The target is a DUF5067 domain-containing protein from Enterococcus faecalis, possibly a single domain of it. The binder is an antibody Fv.

Target sequence: MTVPDGVLKITEFQKGTSFDGKPIFYVLFDLTNNTKEAQDVQMLYSSFVSVSQNTGDTTEDLTYGIVNDSPIKDRIDMLNKKVNPGATVQAAYPYEFADETKPVTFTFRDSMFSMGDPIAVEEITIK

Starting design: VH: EVQLVESGGGLVQPGGSLRLSCAASGYNLGDFDIHWVRQAPGKGLEWIGGIDAYYGELIFSPKFKGRFTISADTSKNTAYLQMNSLRAEDTAVYYCARSPIGDLFPYWGQGTLVTVSS VL: DIQMTQSPSSLSASVGDRVTITCRASSSIFDGYLHWYQQKPGKAPKLLIYSAKKVPSGVPSRFSGSRSGTDFTLTISSLQPEDFATYYCQQSLGPTTFGQGTKVEIK

Computed backbone of the complex, before any changes:
């Protein structure tokens, strides 16, 4: 996905377990900052994508999944760093499932503004 | 079973130094971050700082940088808080806490009391 | 640094009452950075709510969290005698800070 403020490339999904034993999935991604200032990686990522699940009766917005140790800890730690203008970083965002048996909906937006319509919506089954 | 046990608290004179220990059991210290949080009598919780035991990286509240330091010895499964130039306002119960990735604290020790008094 | 302003500083309520406690962040933070703790006298704090709204295993369902803008709210839907405690919010973005606490006393 390429937008004026950056490039988001989702590269992989992985499954895991939260600190409290609940099911987690990771979104591994490459993120390029095309703005003129250094940006918090998590904030820039979240401006481009939001994640939800339709559980049948409700639509649940998924939020940051808190994990213990992880073999991809370096990618998760990147969320707390800034990416310089023109640079690309490799990161991962853990999410806590609302329902592990259901597909996950990715909603993509083209700017740091939350006011516009999405540019893409994709439903993905995490395997 | 995950446990954290603080020790080394006690009475100390102003200007003195004290080293607190946080003995971890039920897991390997290097797998999680350890933080120190204190609470003066009748007061709220105050975060001091933490150590990423895997990388050895320290982070401190700006208030405590310079007088306090944190270390870990993975061979003893123990973290430490070194407190120097102690003042009466450092009188508090000192807790260690284990953090997953994300700096929240699901596991706490029982605390150790430090009293700084003449 | 993000400051957390917690209110009220204390309250008295009866068993069965609905109790709400609010923390206001000095700037906007995501839900994943806001947590609630319960502390009983002489004991270490206990994690009560994480990521603003999520309830850890073993925490009674009468405890819930919510958010409106920069205001985060802890709700006890029906106060029980064992809920007499002091409650703290914590923000974990950058250097961690705690709210100053809310003491809940039973009438």
């Amino acid at each position: 996905m390429t937008v004026p403020d950056g490039v988001l490339k989702i590269t992989e999904f992985q499954k895991g377990t939260s600190f409290d034993g609940k099911p987690i999935f990771y979104v591994l991604f490459d993120l390029t900052n095309n703005t003129k200032e250094a940006q918090d990686v998590q904030m820039l990522y979240s401006s481009f994508v939001s994640v939800s699940q339709n559980t049948g009766d409700t639509t649940e917005d998924l939020t940051y999944g808190i994990v213990n140790d992880s073999p991809i800890k370096d990618r998760i730690d990147m969320l707390n760093k800034k990416v310089n203008p023109g640079a690309t970083v490799q990161a991962a965002y853990p999410y806590e499932f609302a329902d592990e048996t259901k597909p996950v909906t990715f909603t993509f937006r083209d700017s740091m503004f939350s006011m516009g319509d999405p540019i893409a919506v994709e439903e993905i089954t995490i395997k | 079973e995950v446990q954290l046990v603080e020790s080394g608290g006690g009475l100390v004179q102003p200007g003195g130094s004290l080293r607190l220990s946080c003995a971890a059991s039920g897991y390997n210290l290097g797998d999680f971050d350890i933080h120190w949080v204190r609470q003066a009598p009748g007061k709220g919780l105050e975060w001091i700082g933490g150590i990423d035991a895997y990388y050895g990286e320290l982070i401190f509240s700006p208030k405590f940088k310079g007088r306090f330091t944190i270390s870990a010895d993975t061979s003893k499964n123990t973290a430490y808080l070194q407190m120097n130039s102690l003042r009466a306002e450092d009188t508090a119960v000192y807790y260690c806490a284990r953090s997953p990735i994300g700096d929240l604290f699901p596991y706490w020790g029982q605390g150790t009391l430090v009293t700084v008094s003449s | 640094d993000i400051q957390m302003t917690q209110s009220p500083s204390s309250l008295s309520a009866s068993v069965g009452d609905r109790v709400t406690i609010t923390c206001r962040a000095s700037s906007s933070i995501f839900d994943g950075y806001l947590h609630w703790y319960q502390q009983k006298p002489g004991k270490a704090p206990k994690l009560l709510i994480y990521s603003a709204k999520k309830v850890p295993s073993g925490v009674p369902s009468r405890f819930s969290g919510s958010r409106s803008g920069t205001d985060f709210t802890l709700t006890i839907s029906s106060l029980q005698p064992e809920d007499f405690a002091t409650y703290y919010c914590q923000q974990s973005l950058g250097p961690t800070t705690f709210g100053q606490g809310t003491k809940v006393e039973i009438k």

The site centers on the target's T63–D69 loop, flanked by F19, D20, K22 and E96 and by helical patches around Q42 and K73. Binder residues are labelled VH or VL, and unlabelled residues belong to the target. Numbering is sequential along each chain rather than by an antibody scheme.

All structures and binding outcomes here are computed, not measured. Each design is built from and compared with the baseline, the best design up to that point.

## Design 1

VL L93Y changes a CDR-L3 leucine that has no stable target contact. The design is predicted to bind better and becomes the baseline. The tyrosine hydrogen-bonds to D40, which a leucine side chain cannot do. This probably outweighs the loss of the bond between VH Y55 and D74.

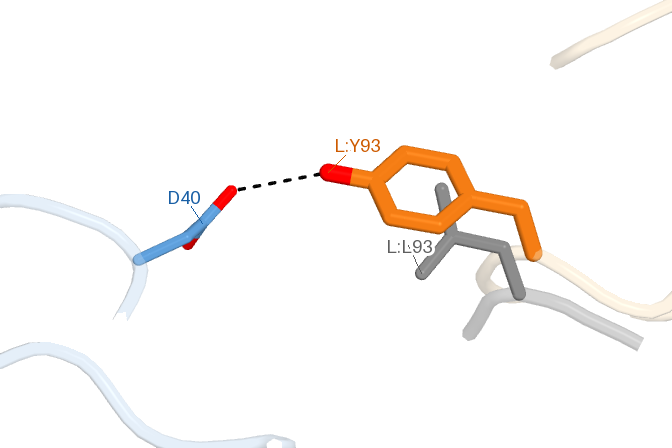
VL L93Y beside D40, with the old side chain gray, the new one orange and target residues blue. Only one of the repeated predictions is pictured each time, with dashes for its possible hydrogen bonds; the description keeps to bonds found in a majority of the models.

## Design 2

VH P100L replaces a CDR-H3 proline lying against F19 and I66, while VH N28T and VL P95G alter residues without lasting contacts. Predicted binding is greatly reduced, and the complex cannot be modelled reliably. Removing two prolines may loosen both CDR3 loops.

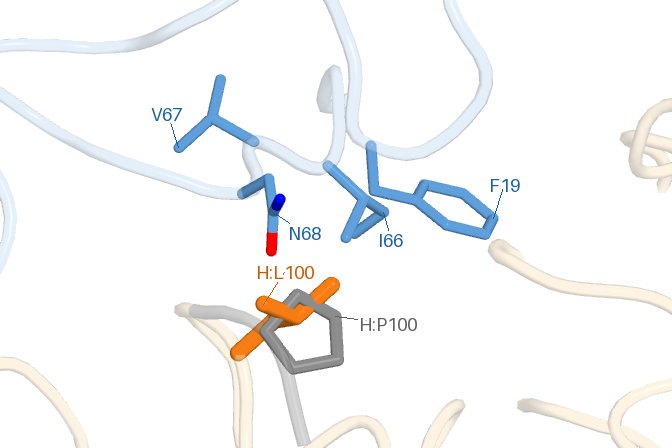
VH P100L with F19, I66, V67 and N68.

## Design 3

Three tyrosines are exchanged in VH Y55I, VL Y33L and VL Y50L. The first grazes D74, the second hydrogen-bonds to Q42, and the third, a framework residue, rests on F19 and bonds to K22 and E96. The design is predicted to bind far worse, with no dependable placement. Aliphatic side chains cannot supply those hydrogen bonds, though no single loss is isolated.

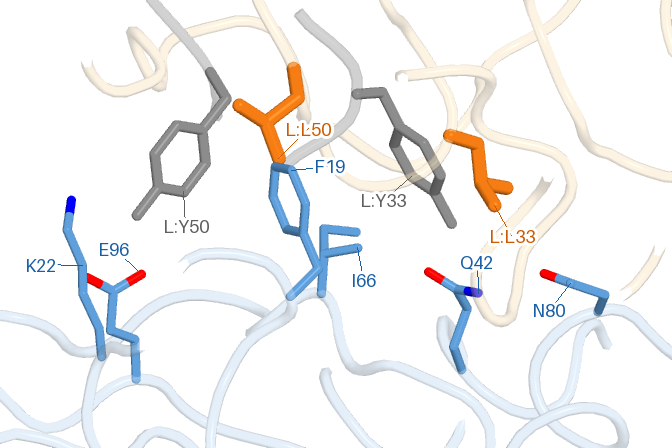
VL Y50L and VL Y33L with F19, K22, Q42 and E96.

## Design 4

VH L104I alters a CDR-H3 contact with F19 and I66, VL Y50H changes the tyrosine bonded to K22 and E96, and VL S57Q replaces a CDR-L2 serine bonded to D20. The mutations are computed to be strongly unfavorable, leaving the binding mode uncertain. All three lie around F19 and D20, suggesting that this patch is sensitive to side-chain shape.

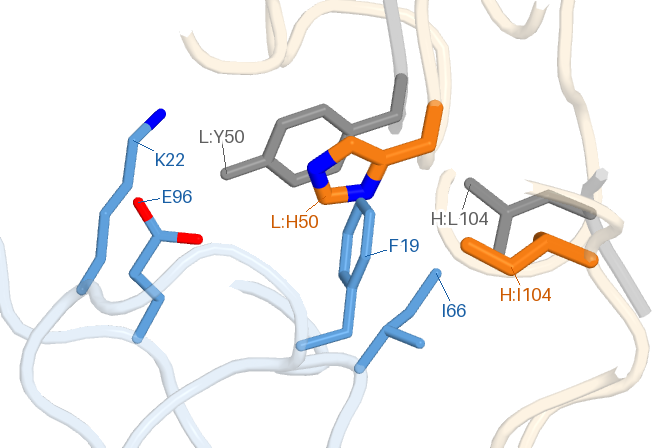
VL Y50H and VH L104I with F19, K22, I66 and E96.

## Design 5

VH I101N replaces a CDR-H3 isoleucine that touches V67, K73 and I76 and pairs with the V67 backbone. It comes with VH R98S, at marginal contact with N68, and VL F30Y, against M43 and S46. Predicted binding is reduced.

The asparagine adds hydrogen bonds to Y64 and the target backbone, VL Y30 keeps the old contacts, and VH Y55 regains its bond to D74. However, VH S98 leaves the target and VH P100 loses F19. These losses may outweigh the gains.

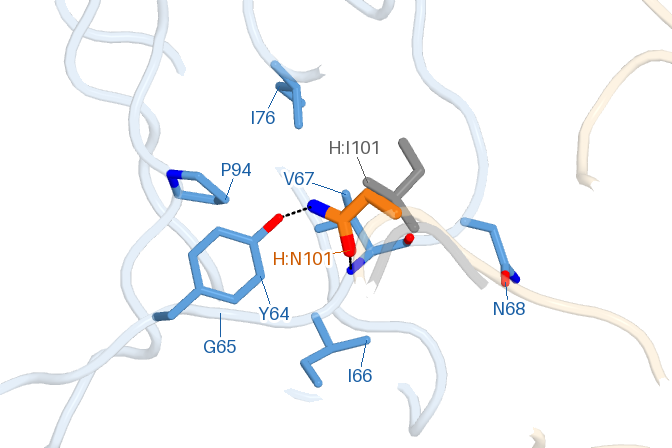
VH I101N with Y64, G65, I66, V67 and I76.

## Design 6

VH D31W removes a CDR-H1 charge near the similarly charged D69. VH L104R changes the leucine on F19 and I66, while VL Y33P and VL Y50G remove the tyrosines at Q42 and F19. The modelled interface deteriorates sharply and has no well-defined arrangement. Placing a charge on a hydrophobic patch and deleting two rings probably costs more than any relief of repulsion.

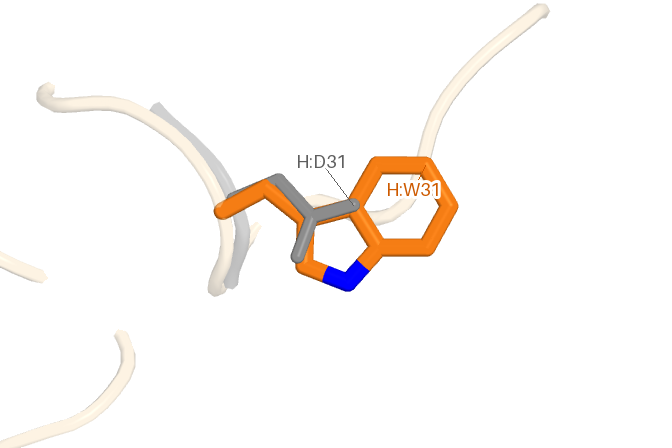
VH D31W, laid onto the earlier design's pose, with no target residue close enough to draw.

## Design 7

VH D31W, near D69, is now combined with VH L104W at F19 and I66, VL Y33F at Q42 and VL S57D at D20. The design is predicted to bind far more weakly, and its position is unresolved. An aspartate beside D20 could repel it, the phenylalanine lacks a hydroxyl for Q42, and tryptophan may crowd F19.

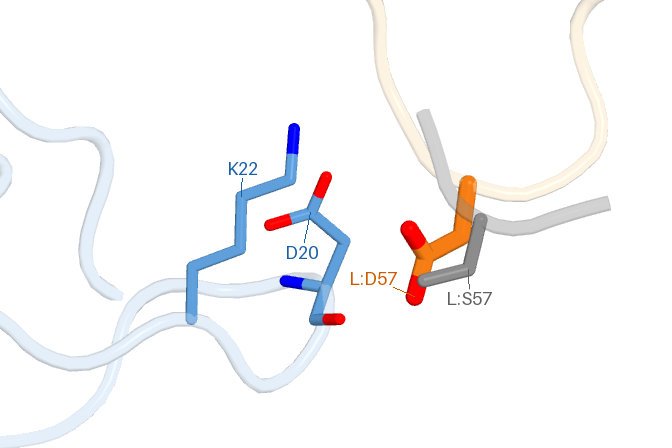
VL S57D with D20 and K22.

## Design 8

VH L104F and VL Y50V change two residues on F19, VL Y33L replaces the partner of Q42, and VL D31S alters a faint contact with T63. Predicted binding is much reduced, with no trustworthy model of the complex. Valine is probably too short and nonpolar to replace VL Y50, though the other mutations may contribute.

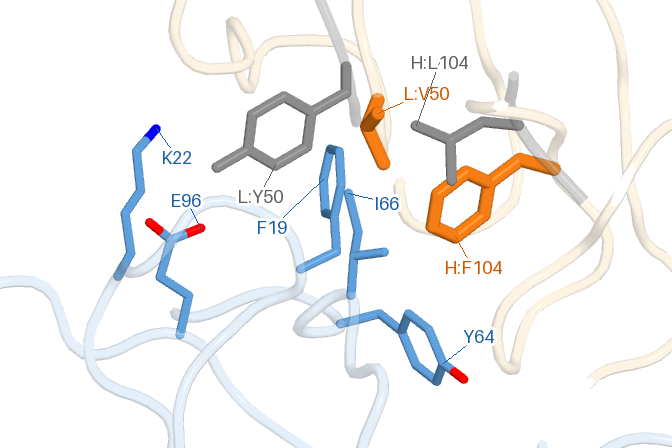
VL Y50V and VH L104F with F19, K22, I66 and E96.

## Design 9

VH P100L is made alone, at the proline contacting F19 and I66. The mutation is computed to be highly unfavorable, and the Fv finds no reliable orientation. Leucine should suit these hydrophobic partners, so the likelier problem is the conformation of CDR-H3 with its present neighbors.

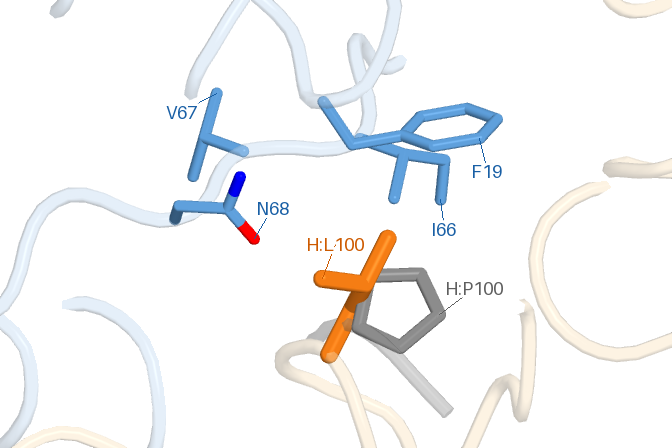
VH P100L with F19, I66, V67 and N68.

## Design 10

VH P100L, at F19 and I66, is joined by VH I101N, at V67, K73 and I76. VH N28T and VH G102A change residues with no stable contact. The modelled interface improves, and all four mutations enter the baseline.

VH L100 retains F19 and I66, and VH A102 meets Y64. VH N101 hydrogen-bonds to Y64 and the backbone of G65 and V67. VH D33 gains a salt bridge with K73 and VH Y55 bonds to D74, while VL Y50 loses its bond to K22. Since the leucine is unfavorable alone, the adjacent mutations probably let the loop accommodate it.

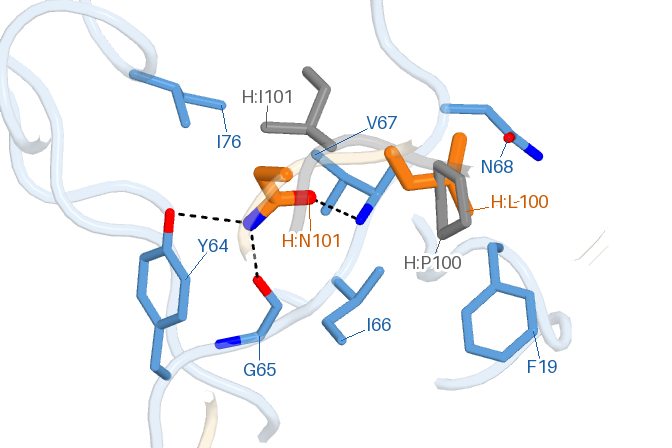
VH I101N and VH P100L with F19, Y64, G65, I66, V67 and I76.

## Design 11

VH L100P restores the proline at F19 and I66, VH N101L removes the amide bonded to the Y64–V67 stretch, and VL Y33R replaces a ring against Q42 and Y64. The design is predicted to bind worse.

VH L101 keeps a backbone bond to V67 but shifts toward N68, D69 and K73. VL R33 bonds to Q42 and N80. All the contacts that VH 101, VH 102 and VL 33 made with Y64 disappear, as does the VH D33 salt bridge, which plausibly explains the decline.

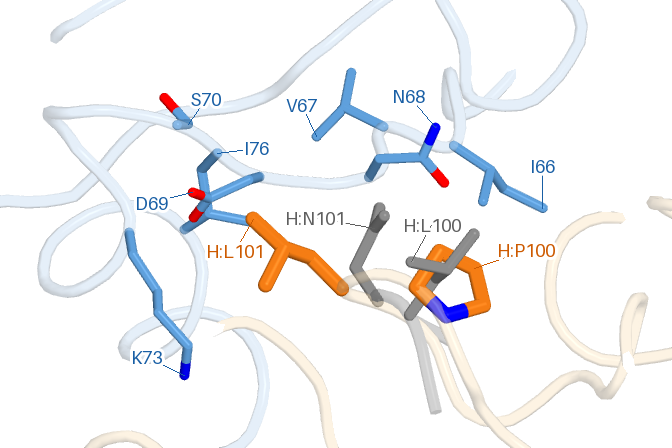
VH N101L and VH L100P with I66, V67, N68, D69 and K73.

## Design 12

VH D31R changes a residue just brushing S70 and K73, VH Y55R replaces the tyrosine bonded to D74, and VL Y33L replaces the one at Q42 and Y64. Predicted binding is essentially unchanged, so the baseline stays.

VH R55 forms salt bridges with D74 and D77, and VH R31 bonds to the S70 backbone, but both sit near the positive K73. VL L33 keeps Y64 and loses Q42. Gains and losses appear to cancel.

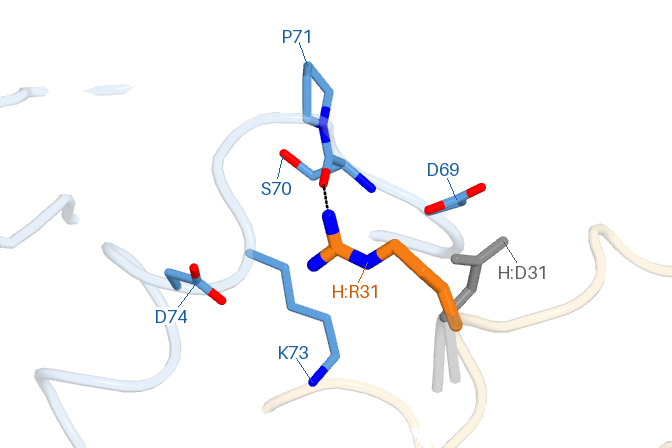
VH D31R with D69, S70, K73 and D74.

## Design 13

VH A53P and VH Y54K change CDR-H2 residues without stable contacts, and VL V55L changes one that skims D20 and K22. The design is predicted to bind more tightly and is carried forward. The mutated residues gain no contacts, though VH D31 settles against S70. Proline may stiffen the loop and lysine may complement nearby acidic residues, but the contacts establish no cause.

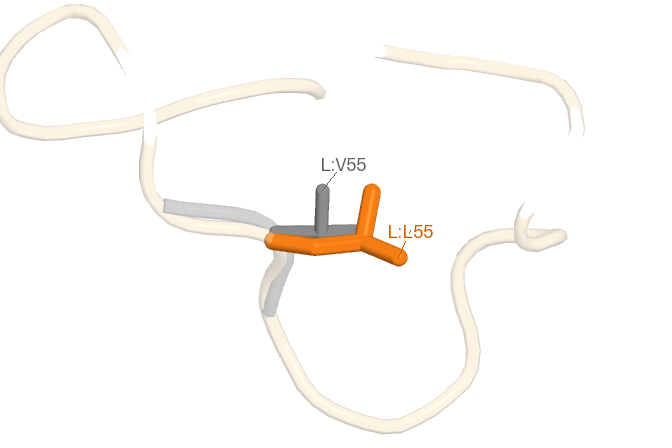
VL V55L, with no target residue close enough to draw.

## Design 14

VH N101L removes the side-chain bonds to Y64, G65 and V67. VH A102T enlarges a residue lightly touching Y64 and I66, and VL L55V restores the valine near D20 and K22. The design is predicted to bind much worse and cannot be placed with confidence. As in design 11, losing the amide is a likely factor, and the branched threonine may add crowding.

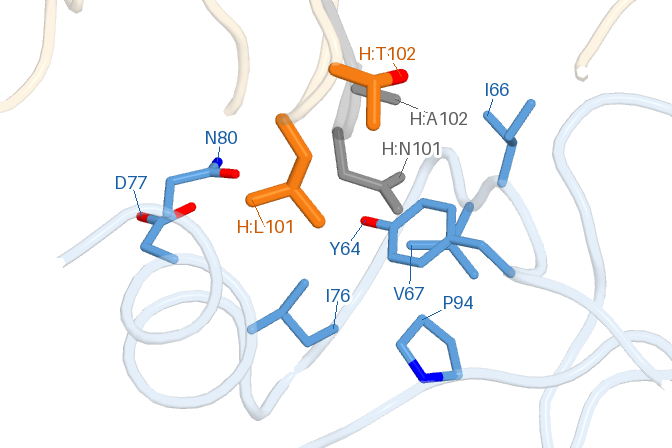
VH N101L and VH A102T with Y64, I66, V67 and I76.

## Design 15

VH F105L, VL S92G and VL G94K alter CDR3 residues that make no persistent target contact. Predicted binding is improved, and this design becomes the baseline. The new residues also stay off the target. Elsewhere, VH R98 bonds to N68, VL Y33 bonds to Y64 and VH F32 reaches S70, while VL Y93 loses its bond to D40. The benefit is probably indirect, through loop positioning.

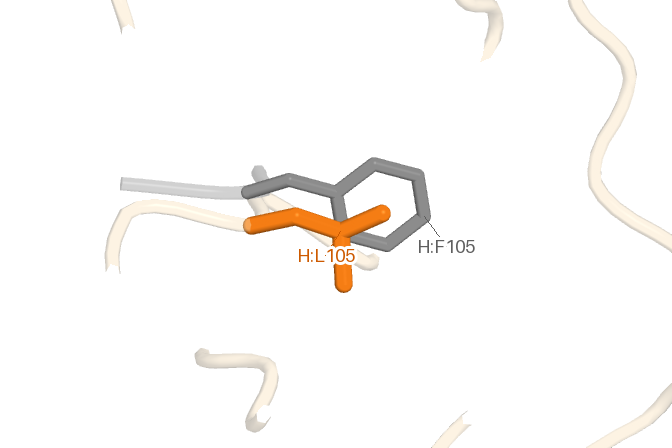
VH F105L, with no target residue close enough to draw.

## Design 16

VH A102K and VL S51Y enlarge two small residues at the edge of Y64 and I66, and VL L55I alters the slight contact with D20 and K22. The set is computed to be very unfavorable, with no credible binding mode. There may be too little room beside Y64 and I66 for the larger side chains.

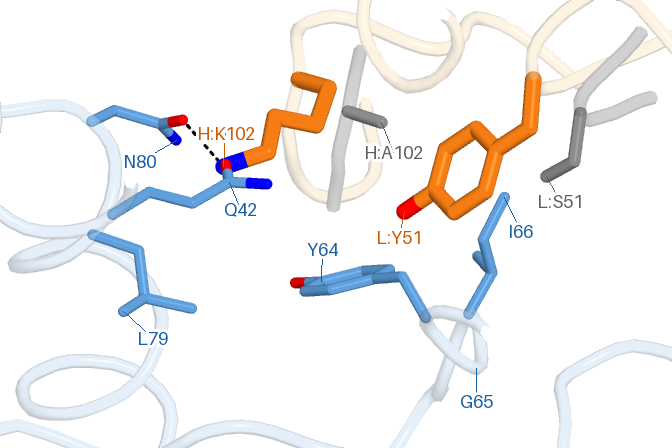
VH A102K and VL S51Y with Q42, Y64, G65 and I66.

## Design 17

VH Y55F and VL S57G remove hydroxyls from residues bonded to D74 and D20, respectively, and VH L104W enlarges the leucine on F19 and I66. The modelled interface deteriorates greatly. The tryptophan keeps both partners, but VH F55 and VL G57 lose their hydrogen bonds and VL Y50 loses contact with D20. Leaving both aspartates without these donors is a likely cause.

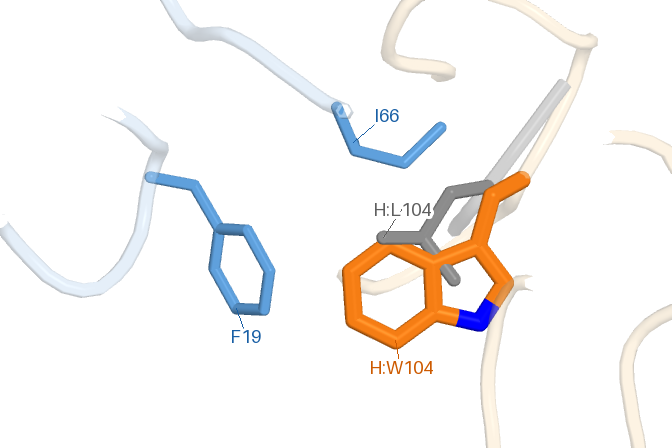
VH L104W with F19 and I66.

## What the predictions favor

Design 15 is the best overall. It is predicted to bind far better than the starting design, with a confidently modelled interface.

Final design: VH: EVQLVESGGGLVQPGGSLRLSCAASGYTLGDFDIHWVRQAPGKGLEWIGGIDPKYGELIFSPKFKGRFTISADTSKNTAYLQMNSLRAEDTAVYYCARSLNADLLPYWGQGTLVTVSS VL: DIQMTQSPSSLSASVGDRVTITCRASSSIFDGYLHWYQQKPGKAPKLLIYSAKKLPSGVPSRFSGSRSGTDFTLTISSLQPEDFATYYCQQGYKPTTFGQGTKVEIK

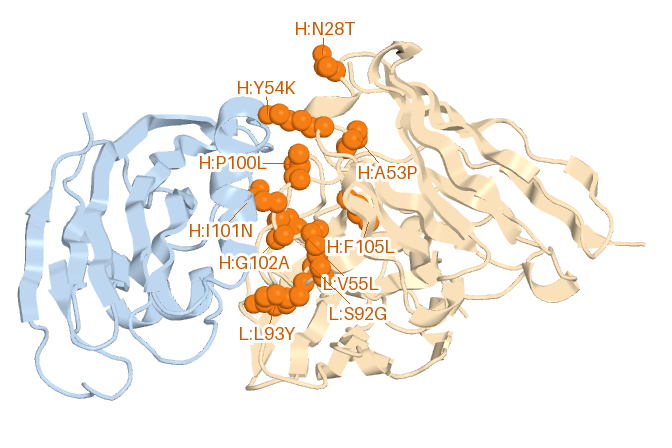
The final complex, with the target pale blue, the binder pale orange and side chains that differ from the start as orange spheres.

The predictions favor hydrophobic coverage of F19 and I66 by VH L100, VH L104 and VL Y50, with VL L47 also on F19. Next to this patch, they favor asparagine at VH 101 to bond to Y64 and the exposed loop backbone, and a small alanine at VH 102. Leucine at VH 100 is favorable only in the company of those two residues.

Around this core, the target's polar groups are best met by complementary partners. VL S57 and VL Y50 bond to D20, VL Y33 to Q42, Y64 and N80, and VH R98 to N68. VL K54 pairs with E96, and VH D33 and VH D52 with K73. D74 takes a hydrogen bond from VH Y55 and, in the final model, a salt bridge from VH K54.

The predictions argue against replacing VH L104 or VL Y50, removing the serine or adding negative charge beside D20, and adding bulk near Y64 and I66. These cautions rest on combined mutations, so they identify sensitive regions more firmly than individual residues.